Student: The surface this nanobody covers is a lysine-rich helix and its neighbouring loops, on a HicA family addiction module toxin from Candidatus Atribacteria bacterium HGW-Atribacteria-1.

The target is: MSKYPIISGKRLIKALLKEGYIVYKGRRGKLGKGSHVSMKHPNNNRIITIVPNTSKDITKGLLATIRRQLNLSKEEFIKILSNS

The starting binder is: QVQLVESGGGSVQPGESLRLSCQASGRSSSLDAMAWYRQAPGKQRELVARIAYRGGTTYGDSAWGRFTISRDNTRNTVYLQMTSLNVEDTAVYYCNGLDYDEDDDDPIYEYWGRGTQVTVSS

Backbone model:
């Protein structure tokens, strides 16, 4: 059962930064022109995601994708989203 | 405008400890992440440690097991406790701050302090 809160892309980025995820430019570089932000786990550079840099709410499907890419349990992810 | 001000640098002998502090001024809220970098003579600047608002930490290779980063969000301050110092730790240590302003189209703001000198010599 999915209990994801409603959250925008920009607020998700800030929530992840507060938890310790790192903004970076991937091998593609300059793709962060207000469209998407690449983020990685602080201690495992193979755990990465890309979050839309948008004021619009993220769909539940995309939230689930981001959660899985970050290797987070649903409970862990919901806690991060609630701390935004 | 955010300004980062380092303190606590100085000269010590090998094996001694130092505690660096960095305070962010010019804003009331804490930065999303803060870090310490260092640059030794003739070397590239390298990450020493990073700490997120909620306490998640990352340590660079040079800090392993000897340095501890911490922060006090109510004082907008980050600390680096350095122990078992050796000559190779001689460097300028720079405070770094990062904030994501979700109200801005170009939202990522990075701040650097002027640095504080740490010298380890016998």
């Amino acid at each position: 059962m999915s209990k994801y809160p409603i959250i925008s892309g920009k607020r998700l980025i800030k929530a992840l930064l507060k938890e310790g995820y790192i903004v970076y430019k991937g091998r593609r570089g300059k793709l962060g022109k207000g469209s998407h932000v690449s983020m990685k786990h602080p201690n495992n550079n193979r755990i990465i995601t890309i979050v839309p840099n948008t004021s619009k709410d993220i769909t539940k499907g995309l939230l689930a994708t981001i959660r899985r890419q970050l290797n987070l349990s649903k409970e862990e992810f919901i806690k991060i989203l609630s701390n935004s | 405008q955010v300004q980062l001000v380092e303190s606590g640098g100085g000269s010590v002998q090998p094996g001694e400890s130092l505690r660096l502090s960095c305070q962010a001024s010019g804003r009331s809220s804490s930065l999303d992440a803060m870090a310490w970098y260092r640059q030794a003579p003739g070397k590239q600047r390298e990450l020493v440690a990073r700490i997120a608002y909620r306490g998640g930490t990352t340590y660079g290779d040079s800090a392993w097991g000897r340095f501890t980063i911490s922060r006090d969000n109510t004082r907008n301050t980050v600390y680096l406790q350095m122990t078992s110092l050796n000559v190779e730790d001689t460097a300028v240590y720079y405070c770094n701050g990062l904030d994501y302003d979700e109200d801005d189209d170009d939202p990522i703001y990075e701040y650097w302090g002027r640095g504080t000198q740490v010298t380890v010599s016998s």

Tutor: We number each chain sequentially, without an antibody scheme. All structures and outcomes are computed, not measured, with each effect coming from a comparison of predicted interfaces.

Student: What does L98I/Y100D do in the binder's CDR3? L98 rests on target L17. Y100 lies against target K10, I13, K14 and L17, hydrogen-bonding to N53 and, through its backbone, to K14.

Tutor: It is predicted to bind far more weakly, with no reliable pose. Losing the ring over a hydrophobic patch may be costly, but the mutations' effects can't be separated.

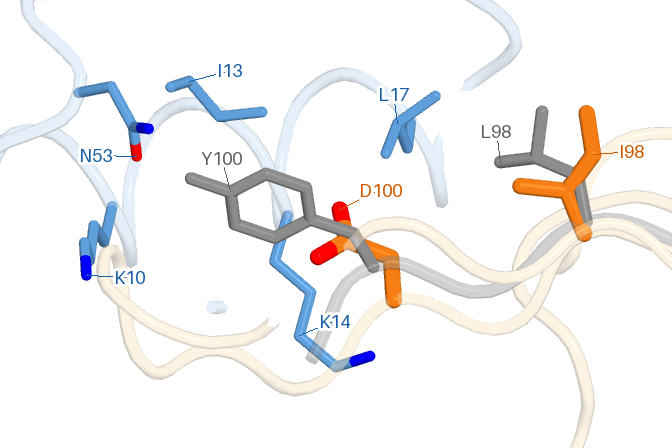
L98I/Y100D is overlaid on the earlier pose near target K10, I13, K14 and L17, with old side chains gray, new ones orange and target residues blue. Each close-up shows one of several predicted models, with close polar atoms joined by dashes; the text follows the consensus of the predictions, so the two can differ.

Student: And G56A in CDR2, where the glycine grazes target E19?

Tutor: That scores above the start and becomes the current lead. Alanine brushes target E19 and G20, while binder T58 eases off target P42. Such faint contacts don't explain the gain.

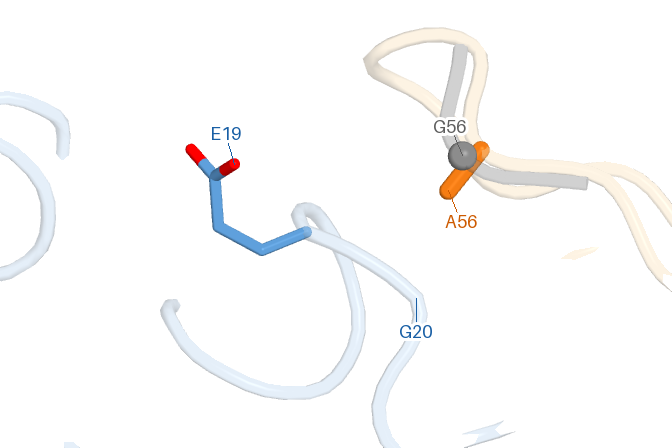
G56A is shown beside target E19 and G20.

Student: Binder Y53, also in CDR2, leans on target K18. What about Y53D?

Tutor: It is expected to reduce affinity, even though both the aspartate and binder D32 form salt bridges with K18. Perhaps a broad ring against the lysine's carbon chain is worth more than exposed charge pairs.

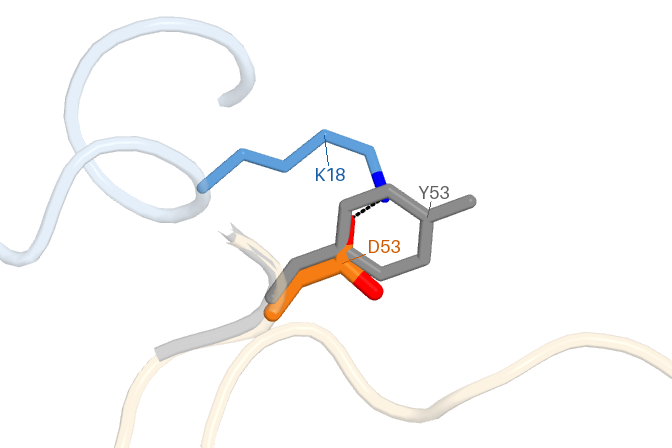
Y53D is shown with target K18.

Student: How does A56E fare, given the alanine's light touch on target E19 and G20?

Tutor: It scores below the current lead. The glutamate presses against target G20 and P42 and hydrogen-bonds to N43, but bringing an acid near E19 may outweigh that.

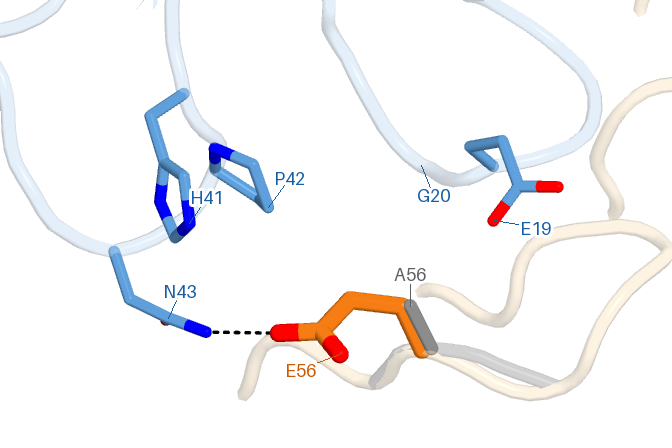
A56E is shown among target E19, G20, P42 and N43.

Student: What about T58D/Y100F? Binder T58 in CDR2 now skims target P42 and N43, and Y100 sits on the helix, bonded to N53.

Tutor: The score is essentially unchanged, so the current lead stays. D58 meets P42. F100 keeps the helix contacts but loses the bond to N53, which binder P107 now touches. The ring seems to matter more than its hydroxyl, though compensation is possible.

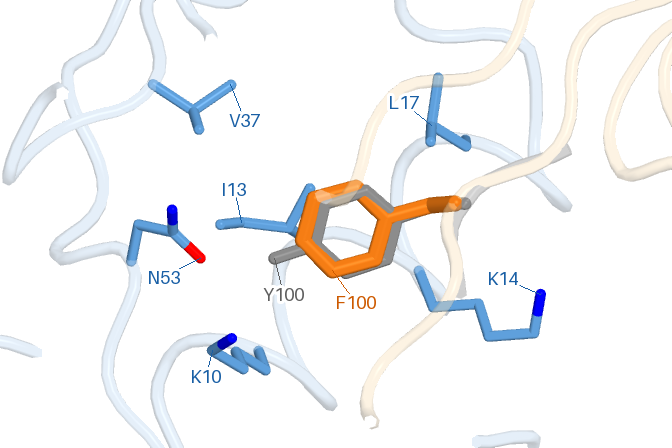
Y100F is shown with target K10, I13, K14, L17 and N53.

Student: Consider R54N/I108H. In CDR2, R54 contacts target K18, E19 and N83, with a salt bridge to E19 and hydrogen bonds to the backbones of K18 and N83. In CDR3, I108 touches target V23.

Tutor: This mutant is much less likely to bind, by the model, and no dependable pose emerges. Asparagine lacks arginine's reach and charge, a plausible cause, although I108H may contribute.

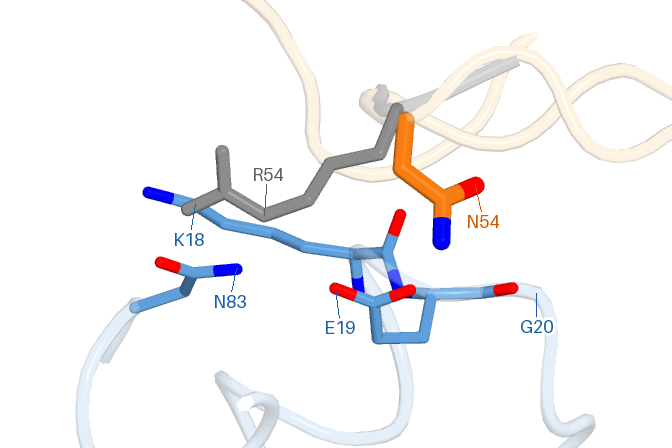
R54N is overlaid on the earlier pose near target K18, E19 and N83.

Student: And S28D, at a CDR1 serine with no lasting target contact?

Tutor: It scores about level with the current lead and isn't kept. The aspartate finds no partner either, probably lying too far from the target's lysines.

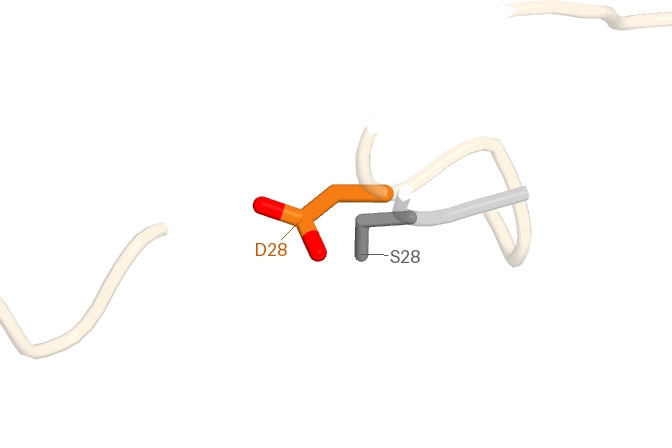
S28D is shown with no target residue close enough to draw.

Student: What if Y53L replaces the ring resting on target K18?

Tutor: The mutant is inferior by the score. Leucine still meets K18, so hydrophobic contact alone apparently doesn't substitute for tyrosine's flat face.

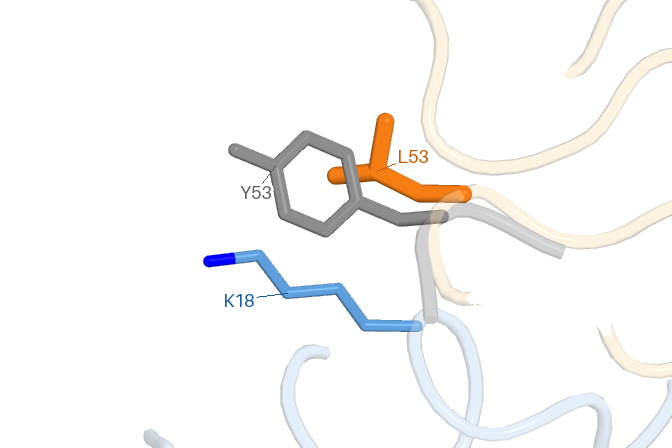
Y53L is shown against target K18.

Student: How about Y100D/D104Q? Y100 covers the helix around target I13 and L17, and the backbone of D104, in CDR3, hydrogen-bonds to target K10.

Tutor: Predicted binding is far weaker, and the binder has no convincing placement. Y100D recurs from another mutant that loses its pose, casting suspicion on the missing ring, but D104Q also removes an acid near a basic surface.

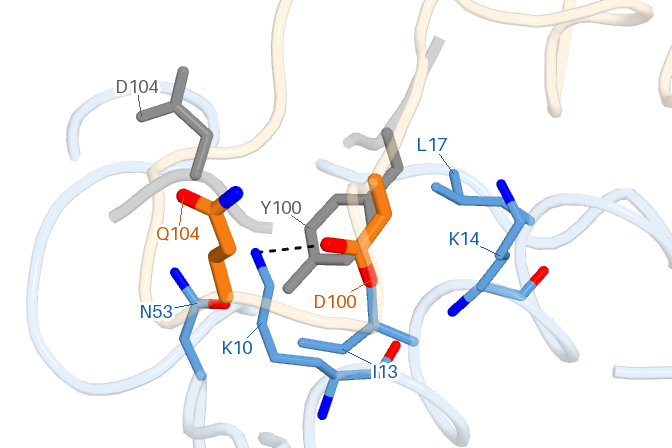
Y100D/D104Q is shown with target K10, I13, K14, L17 and N53.

Student: And Y53Q, again in place of the tyrosine on target K18?

Tutor: It scores below the current lead. Glutamine keeps contact with K18, and binder T58 settles onto target P42. With acidic, aliphatic and neutral polar replacements all falling short, an aromatic ring looks preferred.

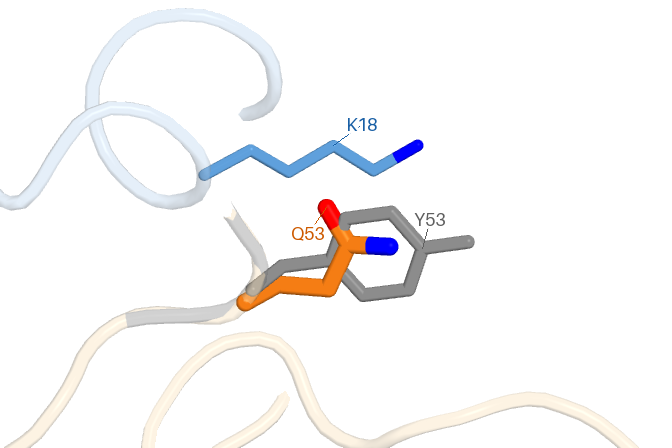
Y53Q is shown next to target K18.

Student: What happens with T58N/Y100D? The threonine only brushes target P42 and N43, while the tyrosine spans K10, I13, K14 and L17.

Tutor: It is predicted to bind more weakly, though it holds a pose. N58 hydrogen-bonds to the backbone of P42. D100 gains a salt bridge to K10 and a bond to K14's backbone, but loses L17 and N53. Binder L98 also leaves L17, while D32 reaches it. So aspartate can be accommodated here, yet probably covers the hydrophobic patch less well.

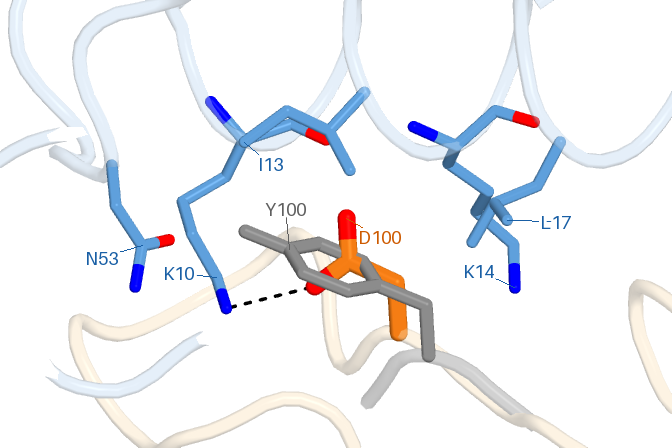
Y100D is shown among target K10, I13, K14, L17 and N53.

Student: What of D32R/T57D? D32 in CDR1 forms a salt bridge with target K14, and T57 in CDR2 has a backbone hydrogen bond to target N43.

Tutor: The pair is expected to reduce affinity sharply, leaving no trustworthy pose. An arginine facing K14 would turn attraction into repulsion, though T57D's share is unknown.

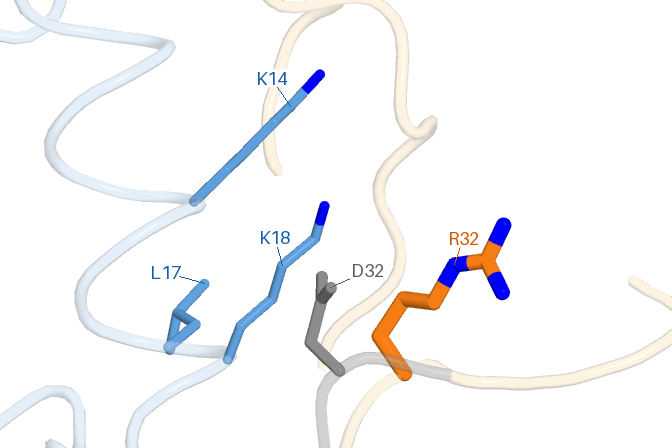
D32R is shown near target K14, L17 and K18.

Student: Binder A52 in CDR2 lightly touches target L17, K18, E19 and G20. What does A52L do?

Tutor: It is far inferior by the score, and the model cannot place it with confidence. The alanine faces the end of the helix, where leucine probably has no room.

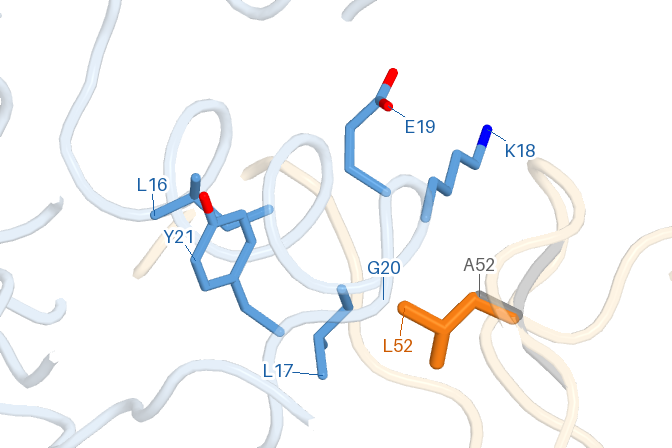
A52L is overlaid on the earlier pose near target L17, K18, E19 and G20.

Student: And R54Q alone? The arginine pairs with target E19 and reaches N83, but also sits near the positive K18.

Tutor: Binding is predicted to be much weaker. Glutamine keeps the backbone bond to K18 and still touches K18 and E19, but the salt bridge and the N83 contacts vanish. These evidently outweigh any repulsion from K18.

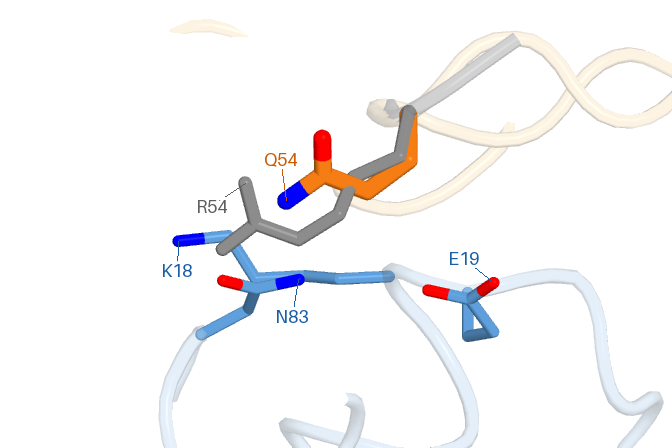
R54Q is shown with target K18, E19 and N83.

Student: How does R50M/R54Y compare? R50 in CDR2 grazes target I22, and R54 spans K18, E19 and N83.

Tutor: It scores far below the current lead. M50 settles against I22, and Y54 retains the contacts with K18, E19 and N83, including the bond to N83's backbone. R50M clouds the comparison, but every replacement of R54 removes the charge that pairs with E19, suggesting that reach alone is insufficient.

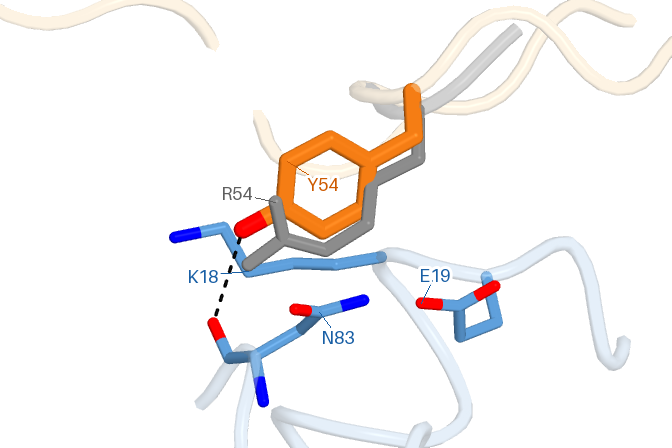
R54Y is shown beside target K18, E19 and N83.

Student: What about D104W, where the aspartate's backbone bonds to target K10?

Tutor: It is less likely to bind, by the model. That bond survives, and binder D105 adds a backbone bond to target N53, so the contacts don't explain the drop. Tryptophan finds nothing to rest on, and the lost negative charge may matter.

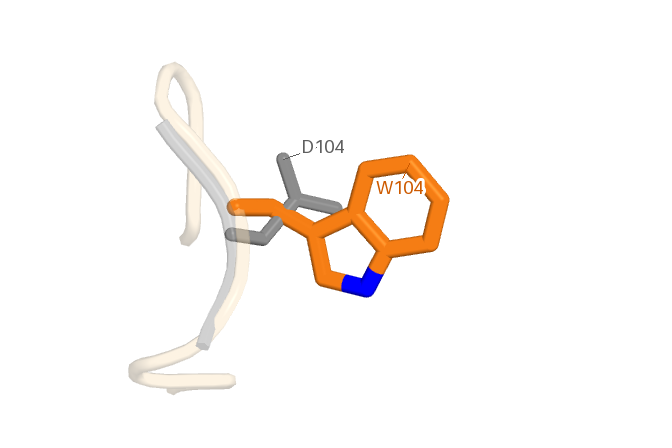
D104W is shown with no target residue near enough to draw.

Student: And A33Q, at a CDR1 alanine that makes no consistent target contact?

Tutor: It is expected to enhance affinity and joins G56A in the current lead. Glutamine lies against target L17 and hydrogen-bonds to the backbones of L17 and Y21. It seems long enough to reach polar groups that alanine cannot.

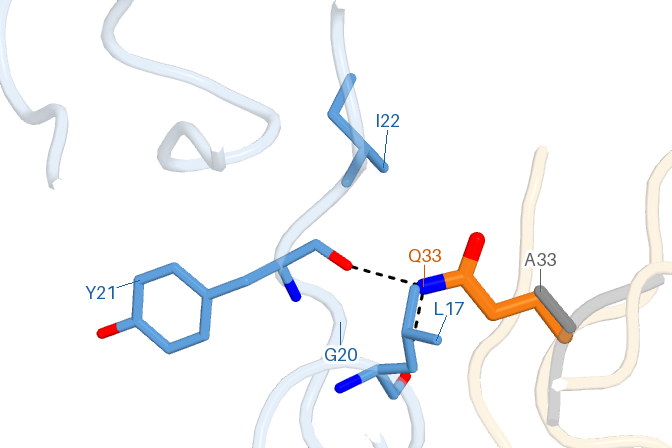
A33Q is shown with target L17, G20, Y21 and I22.

Student: What does I108W/Y109H do in CDR3? I108 now just skims target V23, and Y109 has no stable contact.

Tutor: It is predicted to bind more tightly and becomes the current lead. W108 nestles among target I13, L17, V23, L31 and V37, while H109 stays unengaged. Binder E110 gains a salt bridge to target K25, T58 bonds to the backbone of P42, and L98 leaves L17. Filling that hydrophobic patch is the likeliest reason, though neither mutation is tested alone.

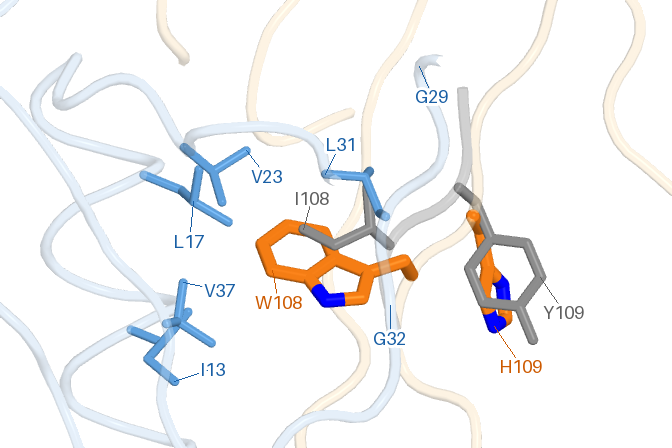
I108W/Y109H is shown with target I13, L17, V23, L31 and V37.

Student: Which design comes out best overall?

Tutor: The one carrying A33Q/G56A/I108W/Y109H, which scores far above the start and has a confidently predicted interface.

Its sequence is: QVQLVESGGGSVQPGESLRLSCQASGRSSSLDQMAWYRQAPGKQRELVARIAYRGATTYGDSAWGRFTISRDNTRNTVYLQMTSLNVEDTAVYYCNGLDYDEDDDDPWHEYWGRGTQVTVSS

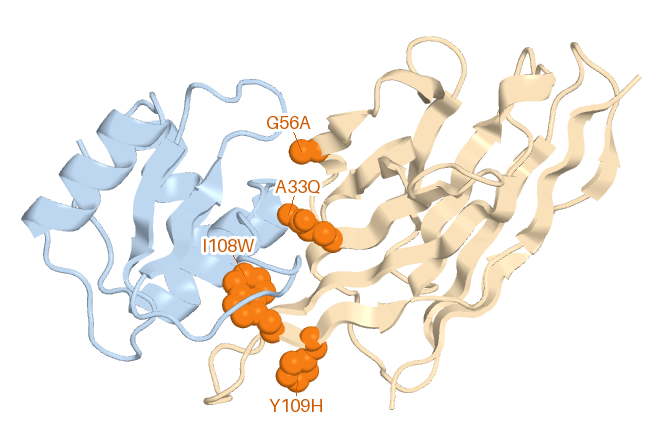
The final complex is shown with the target pale blue, the binder pale orange and side chains that differ from the start as orange spheres.

Student: So what does this target want from a binder?

Tutor: The predictions favor aromatic rings over its hydrophobic surface: tyrosine or perhaps phenylalanine at binder position 100, on target I13 and L17, and probably tryptophan at 108, extending to V23, L31 and V37. They also favor binder Y53 against target K18, R54 paired with target E19, and Q33 reaching the target's backbone. Binder acids D32, D99, E102 and E110 complement target R11, K14 and K25, although none is tested alone.

Binder positions 52 and 56 do best with alanine among the residues tried. The predictions argue against bulk at 52 or 104, an acid at 56, removing the charge at 54 and probably reversing it at 32. They also discourage trading the rings at 53 and 100 for acids, even when a new salt bridge forms.